# A nanobody against a RelE/ParE family toxin: reviewing the interface

The nanobody covered a surface near the N-terminus of its target, a RelE/ParE family toxin from a type II toxin-antitoxin system. There, a short strand and neighboring helices presented a hydrophobic patch bordered by polar and acidic side chains.

Target sequence: MEFYSVLLKPSVEKDFRGLPKAILSRVFSAIENLGEEPFPSKAAKLEGMDRTFRIRIGDYRIIYEVEKTKKVITILYVRHRREVYRRF

Starting nanobody: QVQLVESGGGLVQPRGSLRLSCAASGFTFGILYVSWYRQAPGKEREMVSTIKLYSGKTNYSDSVKGRFTISRDNAKNTVYLHMNSLKPEDTAVYYCNANSFGQNPWGQGTQVTVSS

The predicted pose of the binder on its target:
């Protein structure tokens, strides 16, 4: 019933501004659905990272963290697939 | 800053109807979902209904299913709660709450009183 709260790591606002408009729309729709279902089948858990997951939106990736007890999702990065590993 | 303003509360007879409004402003990237909560005196605040603003998908608590309808008007940045078949048990202050990417503001609340 209750949806997760969705927070942004501060740098993600810049990530959003750098996205093509069509990709931004798909990213927001995907994030909206994460609030209801934080573990969709298309999400992949990132190896070596606690509670951290990835969703693919075209050539872009949403990297996010889930805190189940507090029902919080934190969006960590939204970046082109070639740039994701530069930020770890 | 995201701000929410509720309106539409009042005194109504049992089995009557009201429409609550939650008007939003001040958001940068928009709002993901809006929820209505209510709190009766001496009780905990409880979720009533939620709407996802991008998909339009809705959820309801069991206590209001079939009687309340949540809806949106994205052009006006407003979410509505249509309350029908009101019961004395629905008497409460109704609050809207939004999730806007790190900001989870609450409105000021609007009183709904269903006379017994």
């Amino acid at each position: 019933m209750e949806f997760y709260s969705v927070l942004l790591k501060p740098s993600v606002e810049k990530d959003f501004r750098g996205l093509p408009k069509a990709i931004l729309s798909r990213v927001f729709s995907a994030i909206e659905n994460l609030g209801e279902e934080p573990f969709p089948s298309k999400a992949a858990k990132l190896e070596g990272m606690d509670r951290t997951f990835r969703i693919r939106i075209g050539d872009y990736r949403i990297i996010y963290e889930v805190e189940k007890t507090k029902k919080v999702i934190t969006i960590l990065y939204v970046r082109h697939r070639r740039e994701v590993y530069r930020r770890f | 800053q995201v701000q929410l303003v509720e309106s539409g509360g009042g005194l109504v007879q049992p089995r009557g109807s009201l429409r609550l409004s939650c008007a939003a402003s001040g958001f940068t990237f928009g709002i993901l979902y809006v929820s209505w909560y209510r709190q009766a005196p001496g009780k905990e605040r409880e979720m009533v209904s939620t709407i996802k603003l991008y998909s339009g998908k809705t959820n309801y608590s069991d206590s209001v299913k079939g009687r309340f309808t949540i809806s949106r008007d994205n052009a006006k940045n407003t979410v509505y709660l249509h309350m029908n078949s009101l019961k004395p048990e629905d008497t409460a202050v109704y609050y809207c709450n939004a999730n806007s990417f790190g900001q989870n503001p609450w409105g000021q609340g609007t009183q709904v009183t269903v006379s017994s």

Numbering is sequential along each chain, with no antibody scheme applied. All structures were predicted, and every verdict on binding was computed from them rather than measured.

At the start, binder Phe29, Leu32 and Phe101 lay against the hydrophobic patch, which included target Val6, Leu8, Phe16, Phe28 and Ile31. The CDR2 backbone hydrogen-bonded to target Glu32, and binder Lys52 formed a salt bridge with target Glu36. Each variant was built on and compared with the best design so far, called the reference.

## The polar rim and the N-terminal segment

S55Y, in CDR2, was computed to be strongly unfavorable. Binder Ser55 had hydrogen-bonded to target Glu32 through its backbone, and the tyrosine variant could not be placed reliably on the toxin. Tyrosine can offer the same backbone bond, so the original contact did not explain the loss.

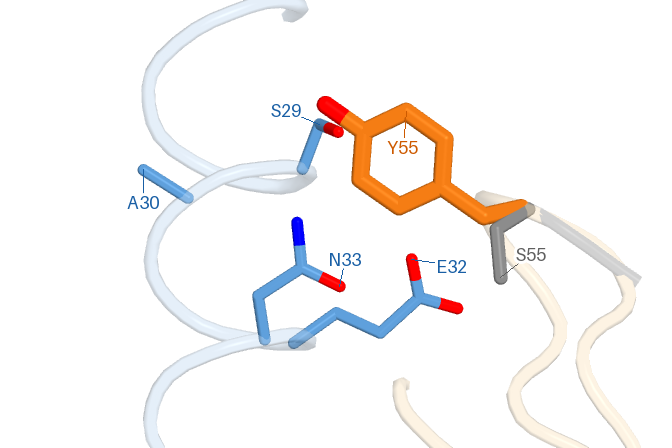
S55Y laid onto the earlier pose near target Ser29, Glu32 and Asn33, with the old side chain gray, the new one orange and target residues blue. Only one of the repeated predictions is pictured each time, with dashes for its possible hydrogen bonds; the discussion ignores those that don't recur across predictions.

N99R, in CDR3, came out neutral in the calculation. Binder Asn99 had only grazed target Tyr4, Ser5 and Val6, and arginine merely brushed Phe3, while binder Thr50 and Lys52 lost contact with that ring. The longer side chain found no firm partner, and the reference was unchanged.

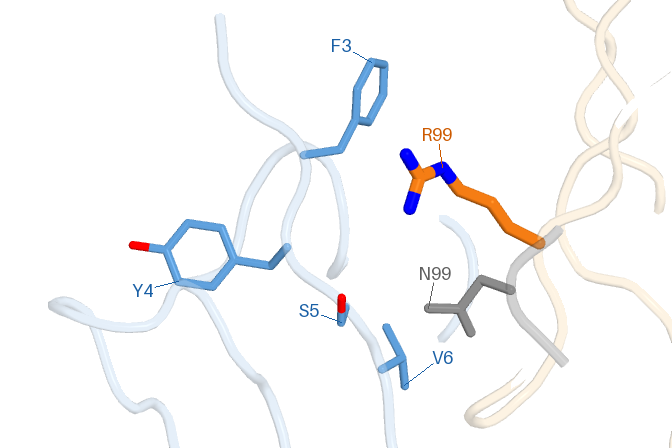
N99R beside target Phe3, Tyr4, Ser5 and Val6.

N59Y was computed to be favorable and became the reference. In CDR2, binder Asn59 had hardly reached target Phe3 and Glu36. Tyrosine rested against both, extended to Met1 and hydrogen-bonded to Glu36. A ring tipped with a hydroxyl plausibly suited this mixed nonpolar and acidic edge, although binder Leu32 lost its contact with target Ile31.

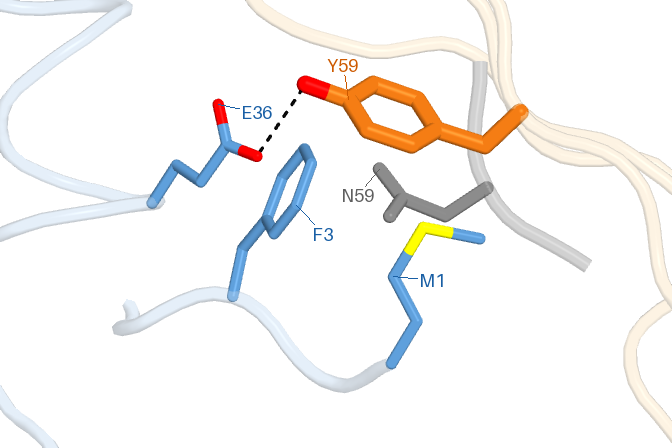
N59Y with target Met1, Phe3 and Glu36.

## The hydrophobic patch and the adjoining strand

For F29V, in CDR1, the computed effect was strongly unfavorable. Binder Phe29 had lain against target Glu13, Phe16 and Phe28, whereas valine kept only a faint contact with Phe28. Binder Phe101 gained target Ile31, and Lys52 lost target Phe3. Valine was probably too short to cover this end of the patch.

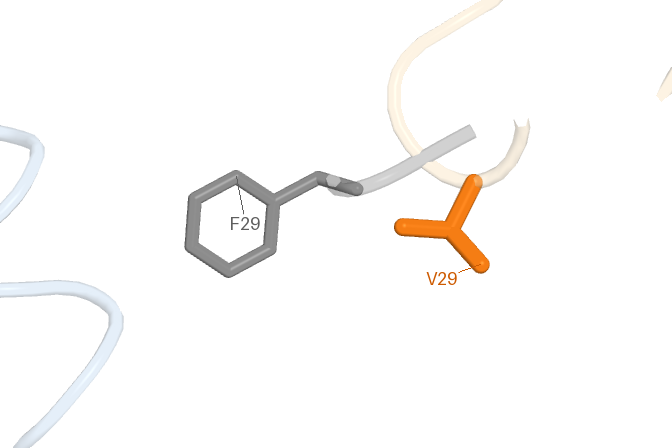
F29V, with the previous binder laid onto the variant's pose.

F101P, in CDR3, was computed to be unfavorable. The binder's phenyl ring had covered target Val6, Leu8 and Phe28, while proline met Leu8 and Glu13 in a shifted pose. Binder Leu32 traded target Val6 for Phe28 and Ile31, and the backbone hydrogen bond between binder Gly102 and target Val6 disappeared. Removing the ring and constraining the loop may both have contributed.

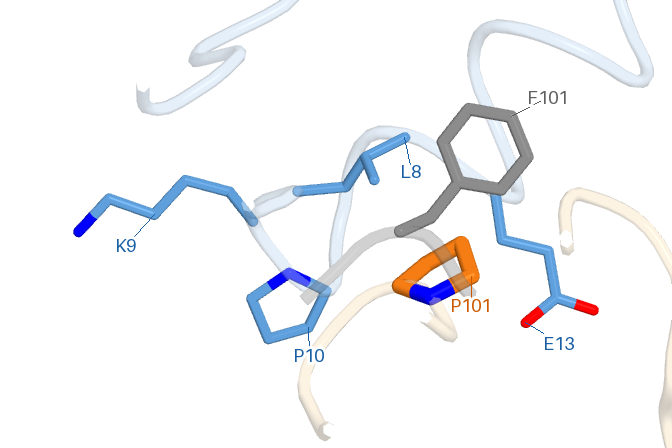
F101P near target Leu8, Pro10 and Glu13, with the previous binder laid onto the variant's pose.

The calculation rated L32W, in CDR1, as strongly unfavorable. Binder Leu32 had sat against target Val6 and Glu32, between strand and helix, and with tryptophan no dependable binding arrangement emerged. The indole was probably too bulky for that space.

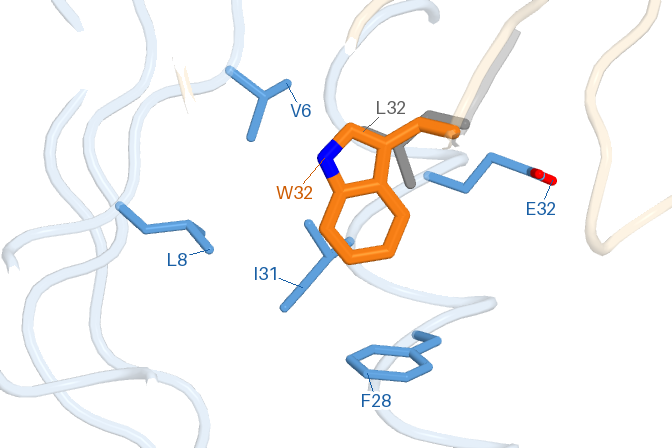
L32W among target Val6, Leu8, Phe28, Ile31 and Glu32.

N99R, now made on the reference containing Tyr59, was computed to be favorable and was carried forward. Where binder Asn99 had skimmed target Tyr4, Ser5 and Val6, arginine hydrogen-bonded to the backbone of Phe3. Binder Phe101 also gained target Ile31, though Tyr59 lost target Phe3. The new bond may account for the gain, and the earlier neutral result suggested that arginine's value depended on its surroundings.

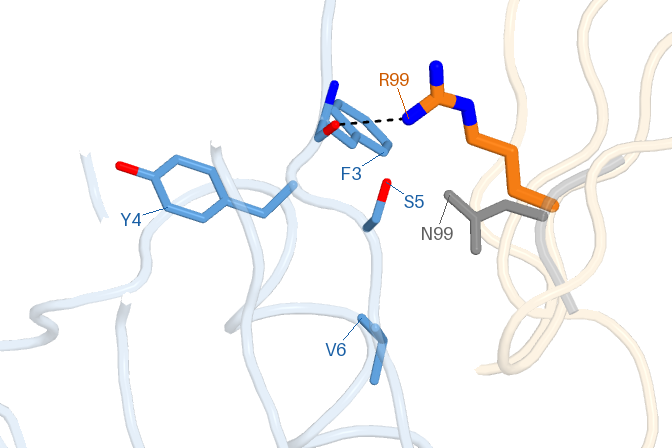
N99R alongside target Phe3, Tyr4, Ser5 and Val6.

F101L was strongly unfavorable in the computed comparison. Binder Phe101 now spanned target Val6, Leu8, Phe28 and Ile31, and replacing it with leucine left the complex without a trustworthy model. Hydrophobicity alone appeared insufficient, perhaps because a branched chain covers less of the patch than a flat ring.

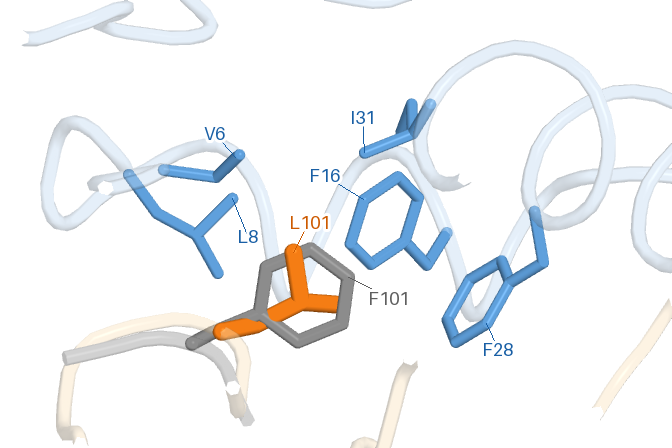
F101L facing target Val6, Leu8, Phe16, Phe28 and Ile31.

F101Y was computed to be unfavorable as well, though less severely. Tyrosine retained phenylalanine's contacts with target Val6, Leu8, Phe28 and Ile31. Elsewhere, binder Tyr59 regained target Phe3, while Phe29 lost target Arg17 and Tyr54 lost target Ser29. The ring's own contacts did not explain the decline, but burying a hydroxyl among nonpolar groups could have carried a cost.

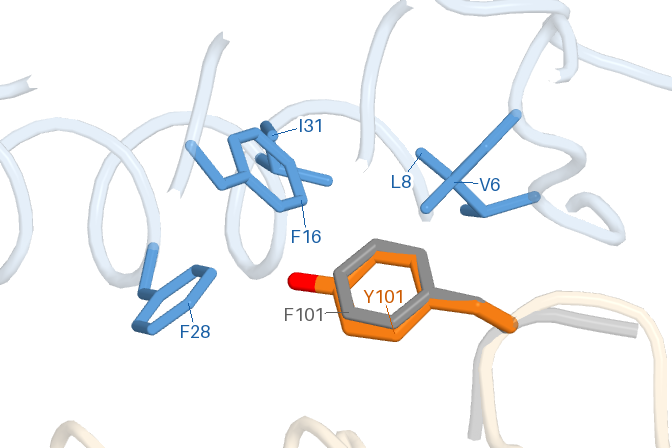
F101Y facing target Val6, Leu8, Phe16, Phe28 and Ile31.

## CDR1 and CDR2 along the helices

Together, Y33L+K52A+Y54M were computed to be strongly unfavorable. In CDR1, binder Tyr33 had contacted target Phe3 and Glu32 and hydrogen-bonded to the Glu32 backbone. In CDR2, Lys52 had supplied a hydrogen bond to target Asn33 and the salt bridge to Glu36, while Tyr54 lay along target Phe28, Ser29 and Glu32. The variant gave no credible complex. Aromatic surface, hydrogen-bonding groups and a charge were removed at once, so no single mutation could be blamed.

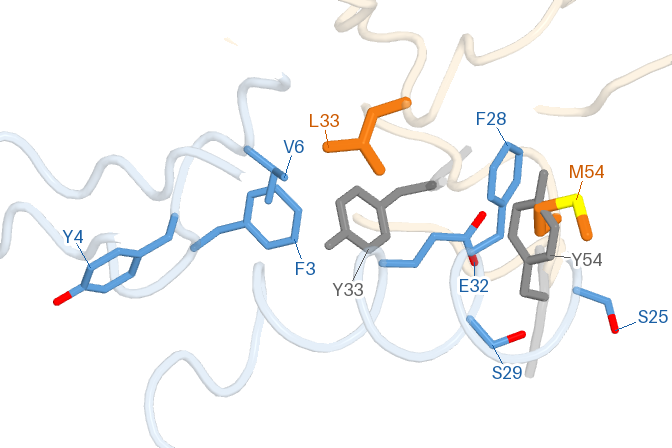
Y33L and Y54M with target Phe3, Val6, Phe28, Ser29 and Glu32.

L53M, in CDR2, was computed to be favorable and joined the reference. Both leucine and methionine hydrogen-bonded to target Glu32 through the binder backbone, and no new contact accounted for the gain. The more flexible side chain may have helped the loop settle.

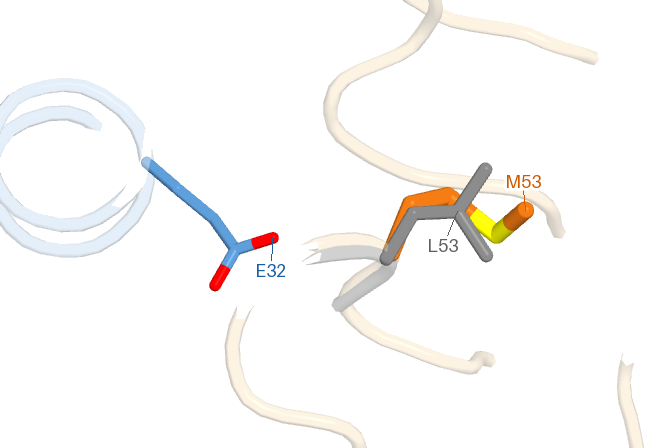
L53M next to target Glu32.

With F29L, the computed outcome was essentially unchanged, and the reference kept phenylalanine. Binder Phe29 had touched target Leu8, Glu13, Phe16 and Phe28, while leucine held only Phe28. The contacts did not explain why so little was lost, though leucine reaches farther than valine. An aromatic ring seemed dispensable here.

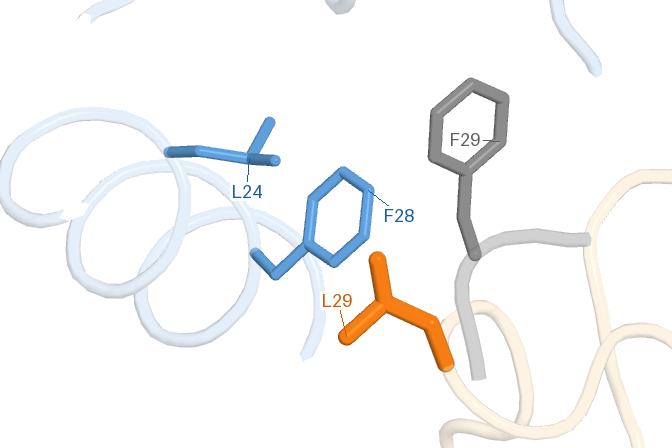
F29L near target Leu24 and Phe28, with the previous binder laid onto the variant's pose.

The combination F29I+V34M+S55Y was computed to be favorable and became the reference. Binder Ile29 kept target Glu13 and Phe16 but gave up Leu8 and Phe28. Position 34 in CDR1 had no persistent target contact as valine or methionine. Tyr55 gave up serine's side-chain hydrogen bond to target Glu32, kept the backbone one, and settled against Ser29 and Asn33. Binder Leu32 regained target Ile31, while Thr50 lost target Phe3.

Credit could not be divided among these mutations. Still, S55Y alone had been strongly unfavorable in the starting design, so its accommodation here appeared to depend on other changes in the binder.

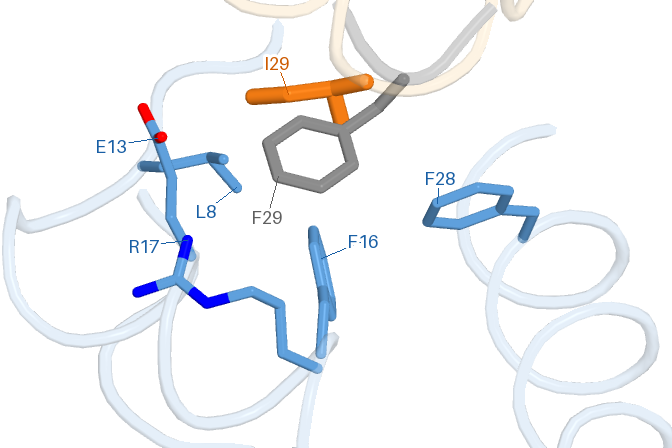
F29I with target Leu8, Glu13, Phe16, Arg17 and Phe28.

L32N was computed to be strongly unfavorable. Binder Leu32 had nestled against target Val6, Ile31 and Glu32, and the asparagine variant had no well-defined position on the toxin. Asparagine is close to leucine in size, which suggested that the site needed nonpolar character as well as a suitable fit.

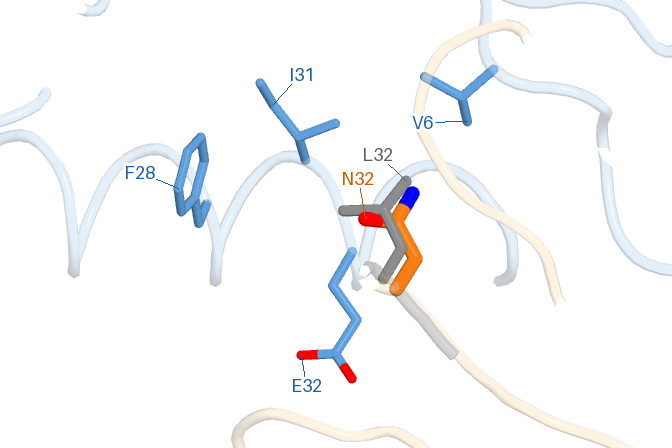
L32N among target Val6, Phe28, Ile31 and Glu32.

For Y54F+Y55G+Y59N, all in CDR2, the computed result was strongly unfavorable. Binder Tyr54 had lined the target helix from Ser25 to Glu32, Tyr55 had covered target Ser29 and Asn33, and Tyr59 had engaged target Met1, Phe3 and Glu36. The variant could not be docked with any certainty. Reversing the favorable N59Y probably contributed, but the loss of the Tyr54 hydroxyl and the Tyr55 ring could not be assessed separately.

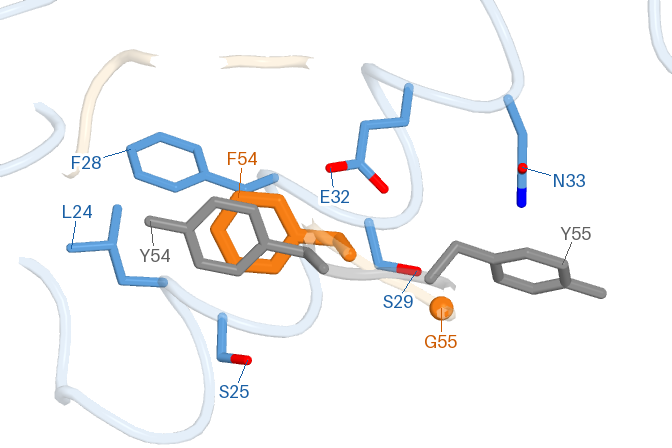
Y54F and Y55G laid onto the earlier pose beside target Ser25, Phe28, Ser29, Glu32 and Asn33.

## CDR1 over the hydrophobic patch

I29K made no appreciable computed difference and was not carried forward. Binder Ile29 had contacted target Glu13 and Phe16. Lysine lost Phe16 but stayed against Glu13 and formed a salt bridge with it. At this boundary between nonpolar and acidic surface, charge pairing apparently offset the lost hydrophobic contact.

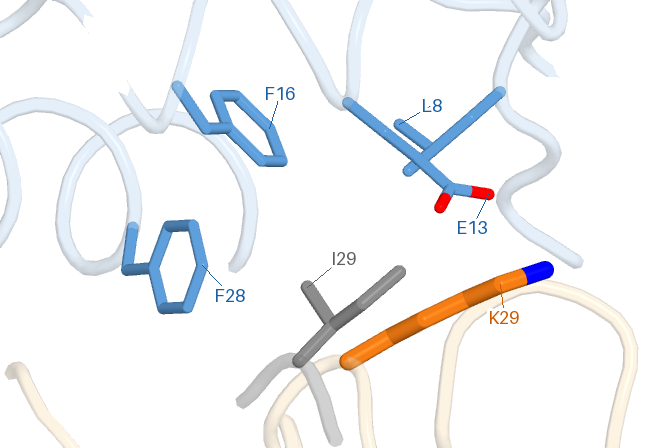
I29K near target Leu8, Glu13, Phe16 and Phe28.

G30M was computed to be strongly unfavorable. Binder Gly30 had only skirted target Phe28, and methionine made fuller contact with it. However, binder Ile29 lost target Phe16, Leu32 lost target Ile31, and Tyr54 no longer rested against target Glu32. The added bulk, or the loss of glycine's backbone freedom, probably unseated its neighbors.

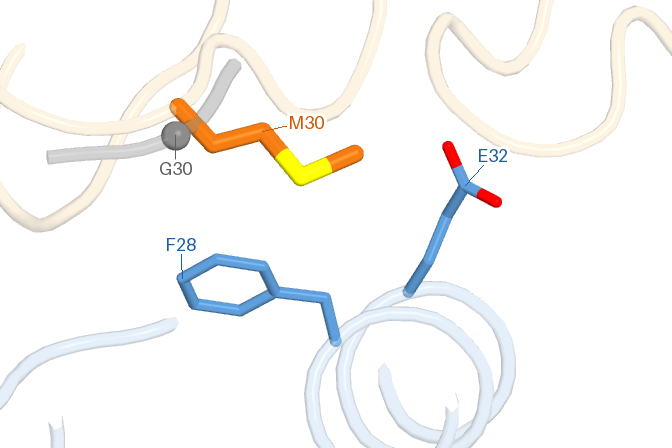
G30M beside target Phe28 and Glu32.

L32R also drew a strongly unfavorable computed result. Leucine's fit against target Val6, Ile31 and Glu32 gave way to a complex that could not be modeled convincingly. Although the acidic Glu32 was nearby, a long, charged side chain seemed poorly suited to the nonpolar space beside Val6 and Ile31.

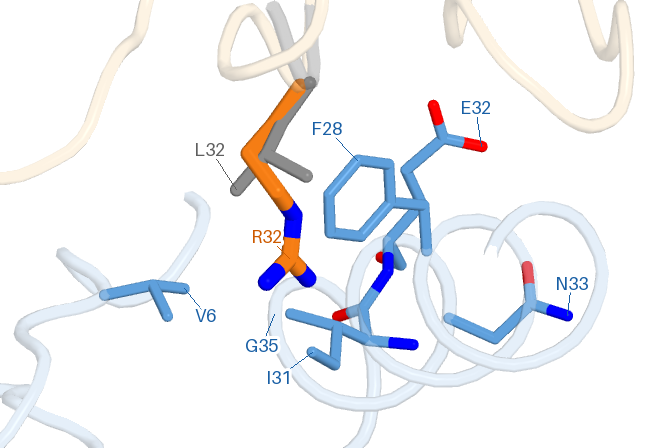
L32R laid onto the earlier pose near target Val6, Phe28, Ile31 and Glu32.

## The whole interface

The best design carried F29I+V34M+L53M+S55Y+N59Y+N99R. It was computed to be far more favorable than the starting nanobody, and its interface was predicted with confidence.

Final nanobody: QVQLVESGGGLVQPRGSLRLSCAASGFTIGILYMSWYRQAPGKEREMVSTIKMYYGKTYYSDSVKGRFTISRDNAKNTVYLHMNSLKPEDTAVYYCNARSFGQNPWGQGTQVTVSS

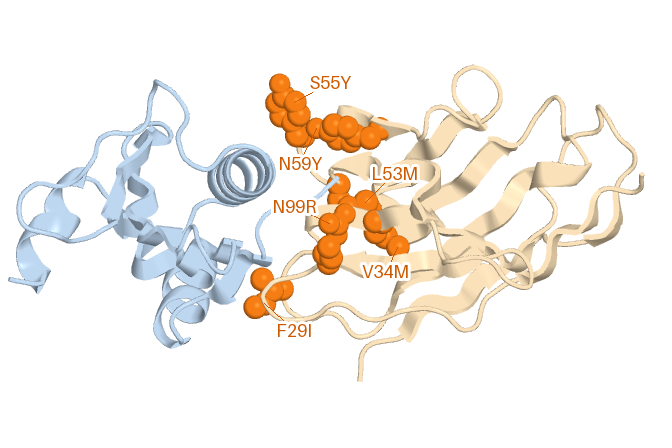
The final complex, with the target pale blue, the binder pale orange and the side chains that differ from the start shown as orange spheres.

On the hydrophobic patch, the predictions favored leucine at binder position 32, against target Val6 and Ile31, and phenylalanine at 101, across target Val6, Leu8, Phe16, Phe28 and Ile31. Every replacement tried at either position was unfavorable. Next to Phe101, binder Gly102 held a backbone hydrogen bond to target Val6. Position 29 was more permissive, accommodating phenylalanine, leucine, isoleucine or lysine.

Along the polar rim, the favored designs directed the backbone of binder residues 53 to 55 toward target Glu32 and paired Lys52 with target Asn33 and Glu36. Tyrosines at binder positions 33, 54, 55 and 59 covered the helix and N-terminal segment. Tyr59 had the clearest individual support, whereas Tyr33, Lys52 and Tyr54 were tested only in groups. Met53 helped without a clear structural reason. Tyr55 and Arg99 depended on context, and the Arg99 hydrogen bond was not among the final design's steady contacts.

The predictions argued against bulky or polar residues at binder position 32, losing or hydroxylating the ring at 101, shortening 29 to valine, replacing Gly30 with a large side chain, and stripping several aromatic or polar groups from the rim at once.